Student: The target is a nitroreductase domain-containing protein: MLAAIRSRRVVRAMTDEPLPRATLEEILDAARWAPTAGNRHLQRFVASDDPGTLRALRMVSPGMLQRPVAVVAICVDRDLAVDYGFARDAHSLSVDVGTAAATVLLAAHALGVGGGPVTSFSRAAAGVVLDVPAGWTPEFLVCLGHPAQGGPGEMRRGTRVTWQDLTVWAPRA

The starting design is an 83-residue minibinder: MIKEIIKLIDTLEEKDSPDLQDIRKGLKKYAKDNPNAFDDEAIRKTFQAMEKFKINEKDVLKIVRFIAKEIRKEERERDRRRR

Predicted starting complex, target first:
């Protein structure tokens, strides 16, 4: 577990080899177990491995540097969220999206699948391209594919940050 | 045709919205990789019909839907040729 968390990297270079549908199903099954605010399960997943859909999605996603063979879009059912008493733009819904995204990325890595997060894309256009159900809003895209040779280069500035740089201990009583 | 869509986005009141800017940037990048993309009569007619009306962000999304359909059609043709 901990080794996988430390070793997971953004994969940008992917091969054209399709992922088995069963592999995508394993990733989606893992993503279902991501924690949610109030245990409400408002996150929704839209998955595609159709080459035409993926090309069209890349067209409206300037942050998608990958040429993936599959994508998982992490959506929120905002109509249902409002029915449960959340504000349509409640902060906890965005937190749930991030938690689901991290789960998808770790699950992919555990299966030897390269994962790449994308947050710079048109939500409305992605919704149109992926034909998402009414009331769902795509908030996060995860590109999936087999890593190509060479992988991501070494990260110089990011790899020097330690947990101590990011942590302050709260005062003790 | 992609340049025409970009110009259309630039005429909208909402042009600086994050959604329209992401579409604009994505189209510009796609045109660079596909210089002859969407030189199709059906796309041309769709664009001409929309110029007659005061357009908005929803109209841009209709154009995106149409382009996505054309891209899927191209991929199906590529798959057929490989078989």

How does it sit?

Tutor: All structures and outcomes here are computed, not measured. Binder helix 2 lies along target M59, P62 and S122. Helix 4 sets nonpolar side chains against target A56, M59, V60, A125 and V128, and charged ones beside target T53 and R55. Each trial edits the best design so far, the incumbent.

Student: Binder I71 rests on target G52, R55 and A56. In which direction does I71->F push predicted binding?

Tutor: Nowhere much, so the incumbent stays. The ring keeps those neighbours and reaches target M59, but other contacts lapse, including binder D33's salt bridge to target R67. Gains and losses may cancel in this setting.

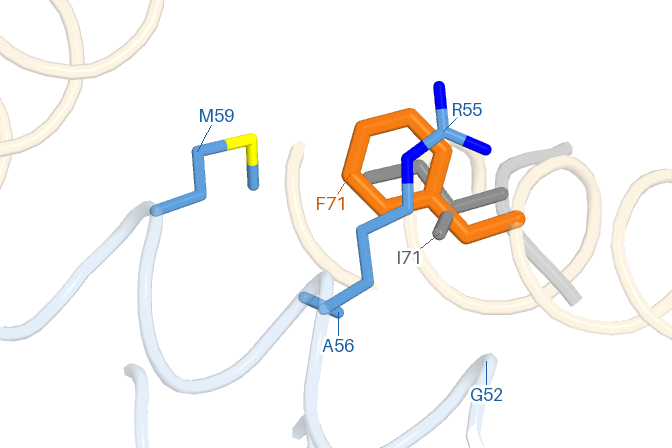
Binder edit I71->F, with the old side chain gray, the new one orange, and target G52, R55, A56 and M59 blue. These views use one predicted model apiece and draw its polar contacts as dashes; the text counts only contacts that most of the models share.

Student: Binder E75 touches target P51 and G52 and forms a salt bridge with R55. Is complex formation favoured or disfavoured by E75->R?

Tutor: Strongly disfavoured in the prediction, and no reliable pose emerges. Reversing the charge probably turns attraction to target R55 into repulsion.

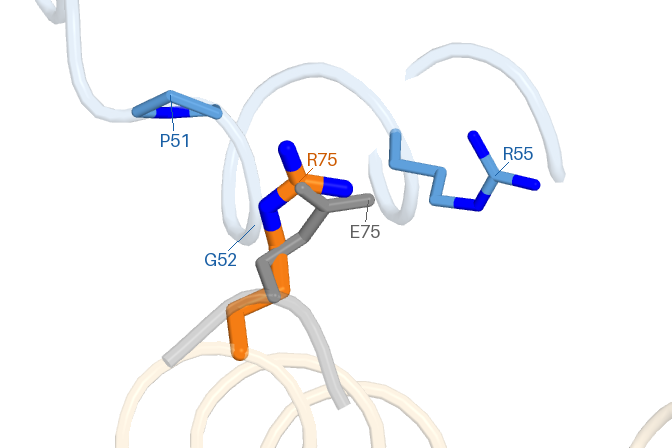
Binder edit E75->R beside target P51, G52 and R55.

Student: Binder A68 only grazes target A56 and V129. Would A68->Y be preferred over the incumbent?

Tutor: No, the incumbent is predicted to bind far better. The variant's placement is uncertain, but a space that suits alanine's methyl group is likely too tight for tyrosine.

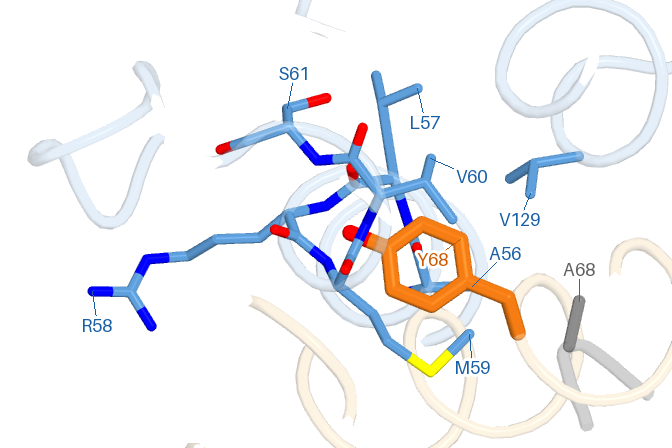
Binder edit A68->Y laid onto the earlier pose, near target A56, M59, V60 and V129.

Student: Binder R72 lies against target G52 and hydrogen-bonds to T53 and the V129 backbone. What happens to binding with R72->N?

Tutor: Predicted binding falls sharply, leaving no dependable pose. Asparagine can form hydrogen bonds, but is probably too short to bridge those partners.

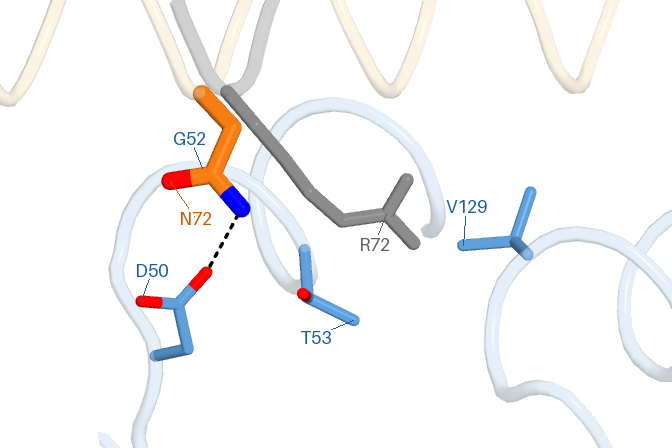
Binder edit R72->N with target D50, G52, T53 and V129.

Student: Binder I67 leans on target M59. Is I67->K better, worse or a tie?

Tutor: Worse, as modelled, and its contacts cannot be trusted. Lysine likely brings a charge to a spot where the methionine favours a nonpolar neighbour.

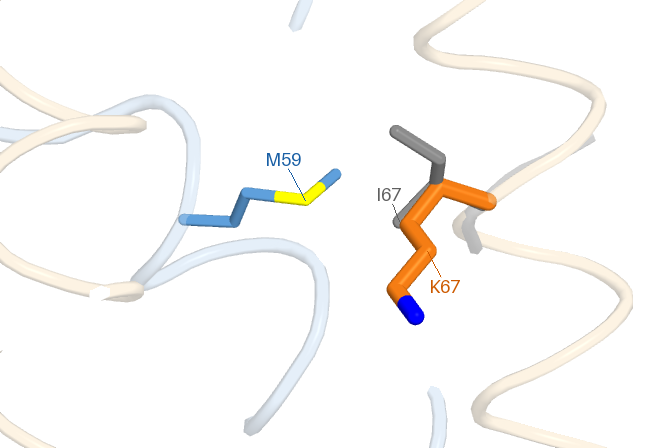
Binder edit I67->K next to target M59.

Student: Binder Q48, on helix 3, has no consistent target contact. Which way does Q48->F push predicted binding?

Tutor: Far upward, and this becomes the incumbent. F48 settles on target P62 and the binder shifts. Binder D40 gains a salt bridge to target R55 and joins binder I43 against target M59, while binder D19 leaves target S122 and R123. Aromatic rings pair well with proline, which may draw helix 3 onto the target.

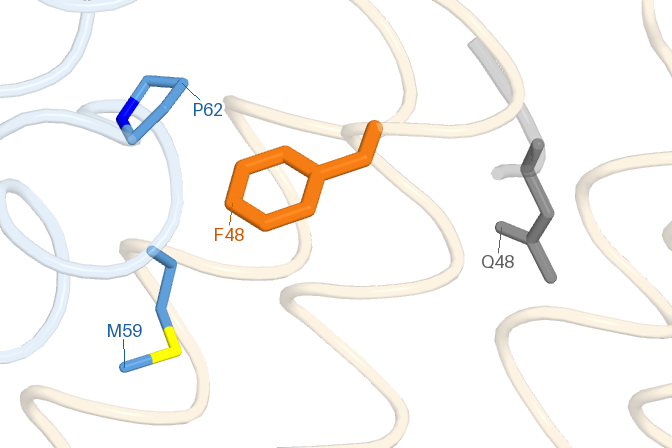
Binder edit Q48->F near target M59 and P62, with the old binder laid onto the new pose.

Student: Binder L61, on helix 4, covers target A124, A125 and V128. Would L61->I be preferred over the new incumbent?

Tutor: No, the incumbent is expected to bind better. I61 retains only target V128. Branching closer to the backbone apparently costs it the reach to both alanines.

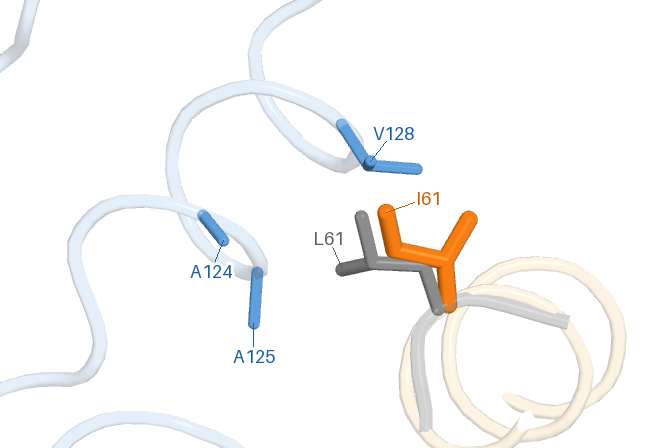
Binder edit L61->I with target A124, A125 and V128.

Student: Binder I5, on helix 1, makes no lasting contact with the target. What does I5->V do to binding?

Tutor: Predicted binding stays about level, so I5 remains. Valine is also out of contact, which probably explains the indifference.

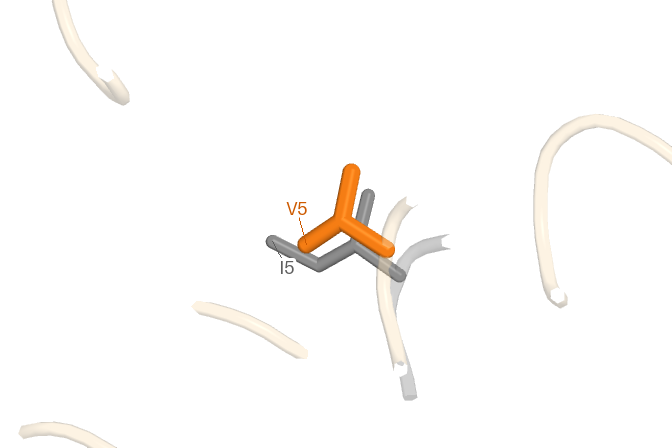
Binder edit I5->V, with no target residue near enough to draw.

Student: Binder F47, on helix 3, nestles against target V60, S122 and A125. How would you tag F47->Y: better, worse or tie?

Tutor: Worse, by prediction. Y47 keeps target V60 and A125 and hydrogen-bonds to S122. That bond may not repay the cost of stripping water from the hydroxyl.

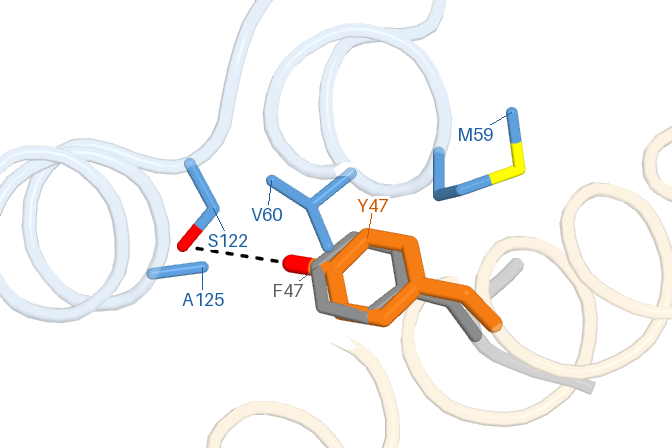
Binder edit F47->Y among target M59, V60, S122 and A125.

Student: Binder D40, also on helix 3, pairs with target R55 and touches M59. Where does D40->L send predicted binding?

Tutor: Downward. Leucine finds no steady partner and the pose shifts, with binder I43 leaving target M59 and binder D19 returning to target S122 and R123. The salt bridge seems to help hold helix 3 in place.

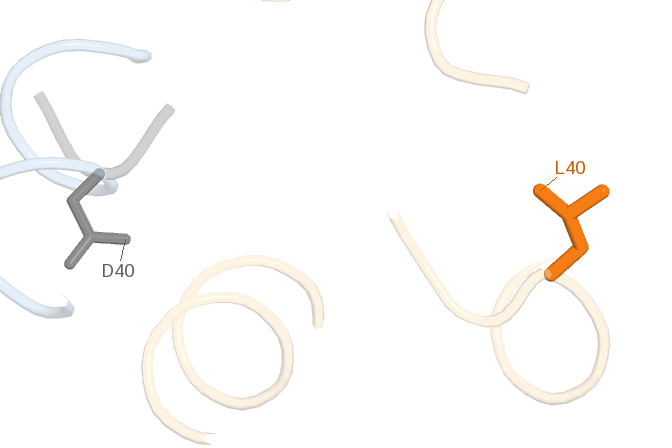
Binder edit D40->L, with the old binder laid onto the new pose and no target residue close enough to show.

Student: Binder F48 sits on target P62. Does F48->K favour or disfavour the complex?

Tutor: It is predicted to disfavour it. Lysine loses that contact, the binder moves, and its D40 and I43 let go of the target. As with glutamine, a flexible polar side chain appears unable to do the ring's job.

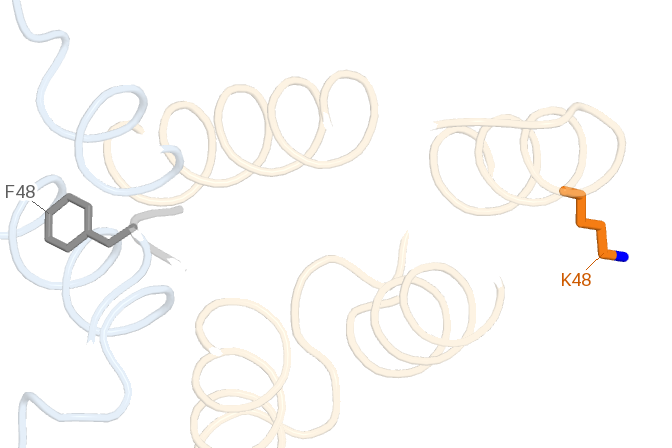
Binder edit F48->K, with the old binder laid onto the new pose and no target residue in range.

Student: Back to binder R72, which touches target G52 and links T53 with the V129 backbone. Would R72->Y be preferred over the incumbent?

Tutor: No, the incumbent's computed binding is far better, and the variant has no convincing pose. With both asparagine and tyrosine failing, the site probably needs arginine's combination of reach and hydrogen-bond donors, and perhaps its charge.

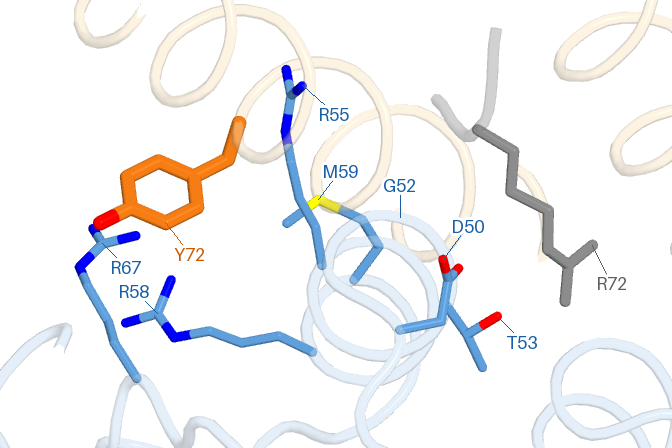
Binder edit R72->Y laid onto the earlier pose, near target D50, G52, T53 and R55.

Student: Suppose binder F47, against target V60, S122 and A125, takes the edit F47->S. What happens to binding?

Tutor: Modelled binding decreases. Serine holds none of those contacts, and binder D40 and I43 disengage as the pose shifts. Taken with tyrosine, this suggests the site favours a large, wholly nonpolar side chain.

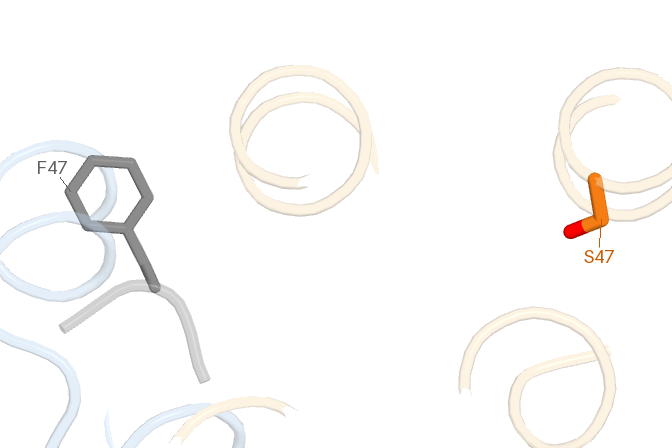
Binder edit F47->S, with the old binder laid onto the new pose and no target residue near enough to appear.

Student: Binder R44, on helix 3, touches target M59 and hydrogen-bonds to the backbone of target R58, close to its positive charge. Is R44->K better, worse or a tie?

Tutor: Roughly a predicted tie, so R44 stays. Lysine loses the hydrogen bond but keeps target M59 and the nearby like charge. That bond presumably adds little.

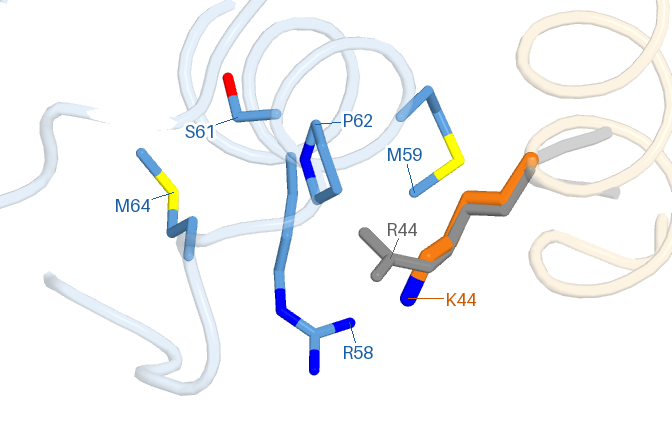
Binder edit R44->K beside target R58, M59, S61 and P62.

Student: In the incumbent, binder I71 now touches target M59 as well as G52, R55 and A56. In which direction does I71->F push predicted binding here?

Tutor: Upward, and the edit is kept. F71 has the same neighbours, so contacts alone don't explain the gain. Since this edit ties without binder F48, the ring may fit more snugly in the shifted pose.

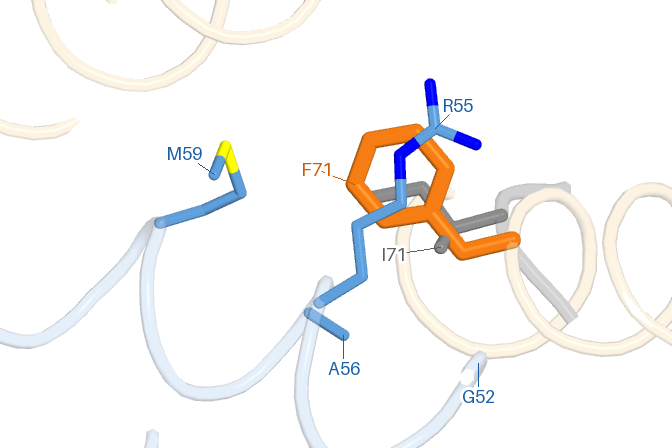
Binder edit I71->F against target G52, R55, A56 and M59.

Student: Which design is best overall?

Tutor: The one carrying Q48->F and I71->F: MIKEIIKLIDTLEEKDSPDLQDIRKGLKKYAKDNPNAFDDEAIRKTFFAMEKFKINEKDVLKIVRFIAKEFRKEERERDRRRR

It is predicted to bind far better than the start, through a confidently modelled interface on helices 3 and 4.

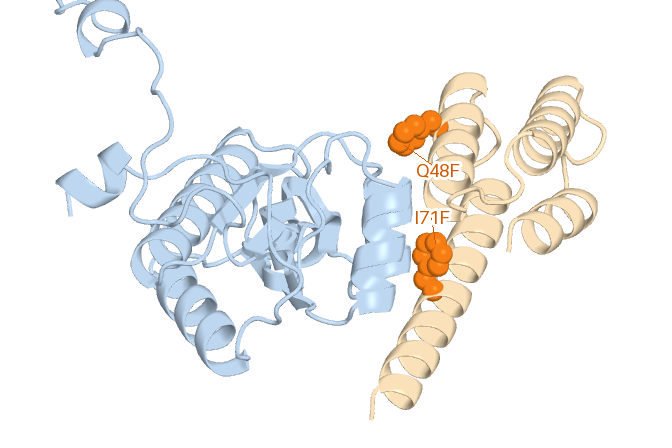
The final complex, with the target pale blue, the binder pale orange, and the side chains from Q48->F and I71->F as orange spheres.

Student: What does this target want from a binder?

Tutor: The predictions favour a nonpolar core: binder F48 on target P62, binder F47 on target V60 and A125, and binder L61 across target A124, A125 and V128. With F48 present, they also favour phenylalanine at binder position 71, against target A56 and M59.

Around that core, they favour acidic side chains at binder positions 40 and 75 to pair with target R55, and arginine at 72 to reach target T53 and the V129 backbone. Binder positions 5 and 44 tolerate conservative edits.

On the binder, they argue against bulk at 68, positive charge at 48, 67 or 75, a hydroxyl-bearing side chain at 47, isoleucine at 61, and giving up D40 or R72.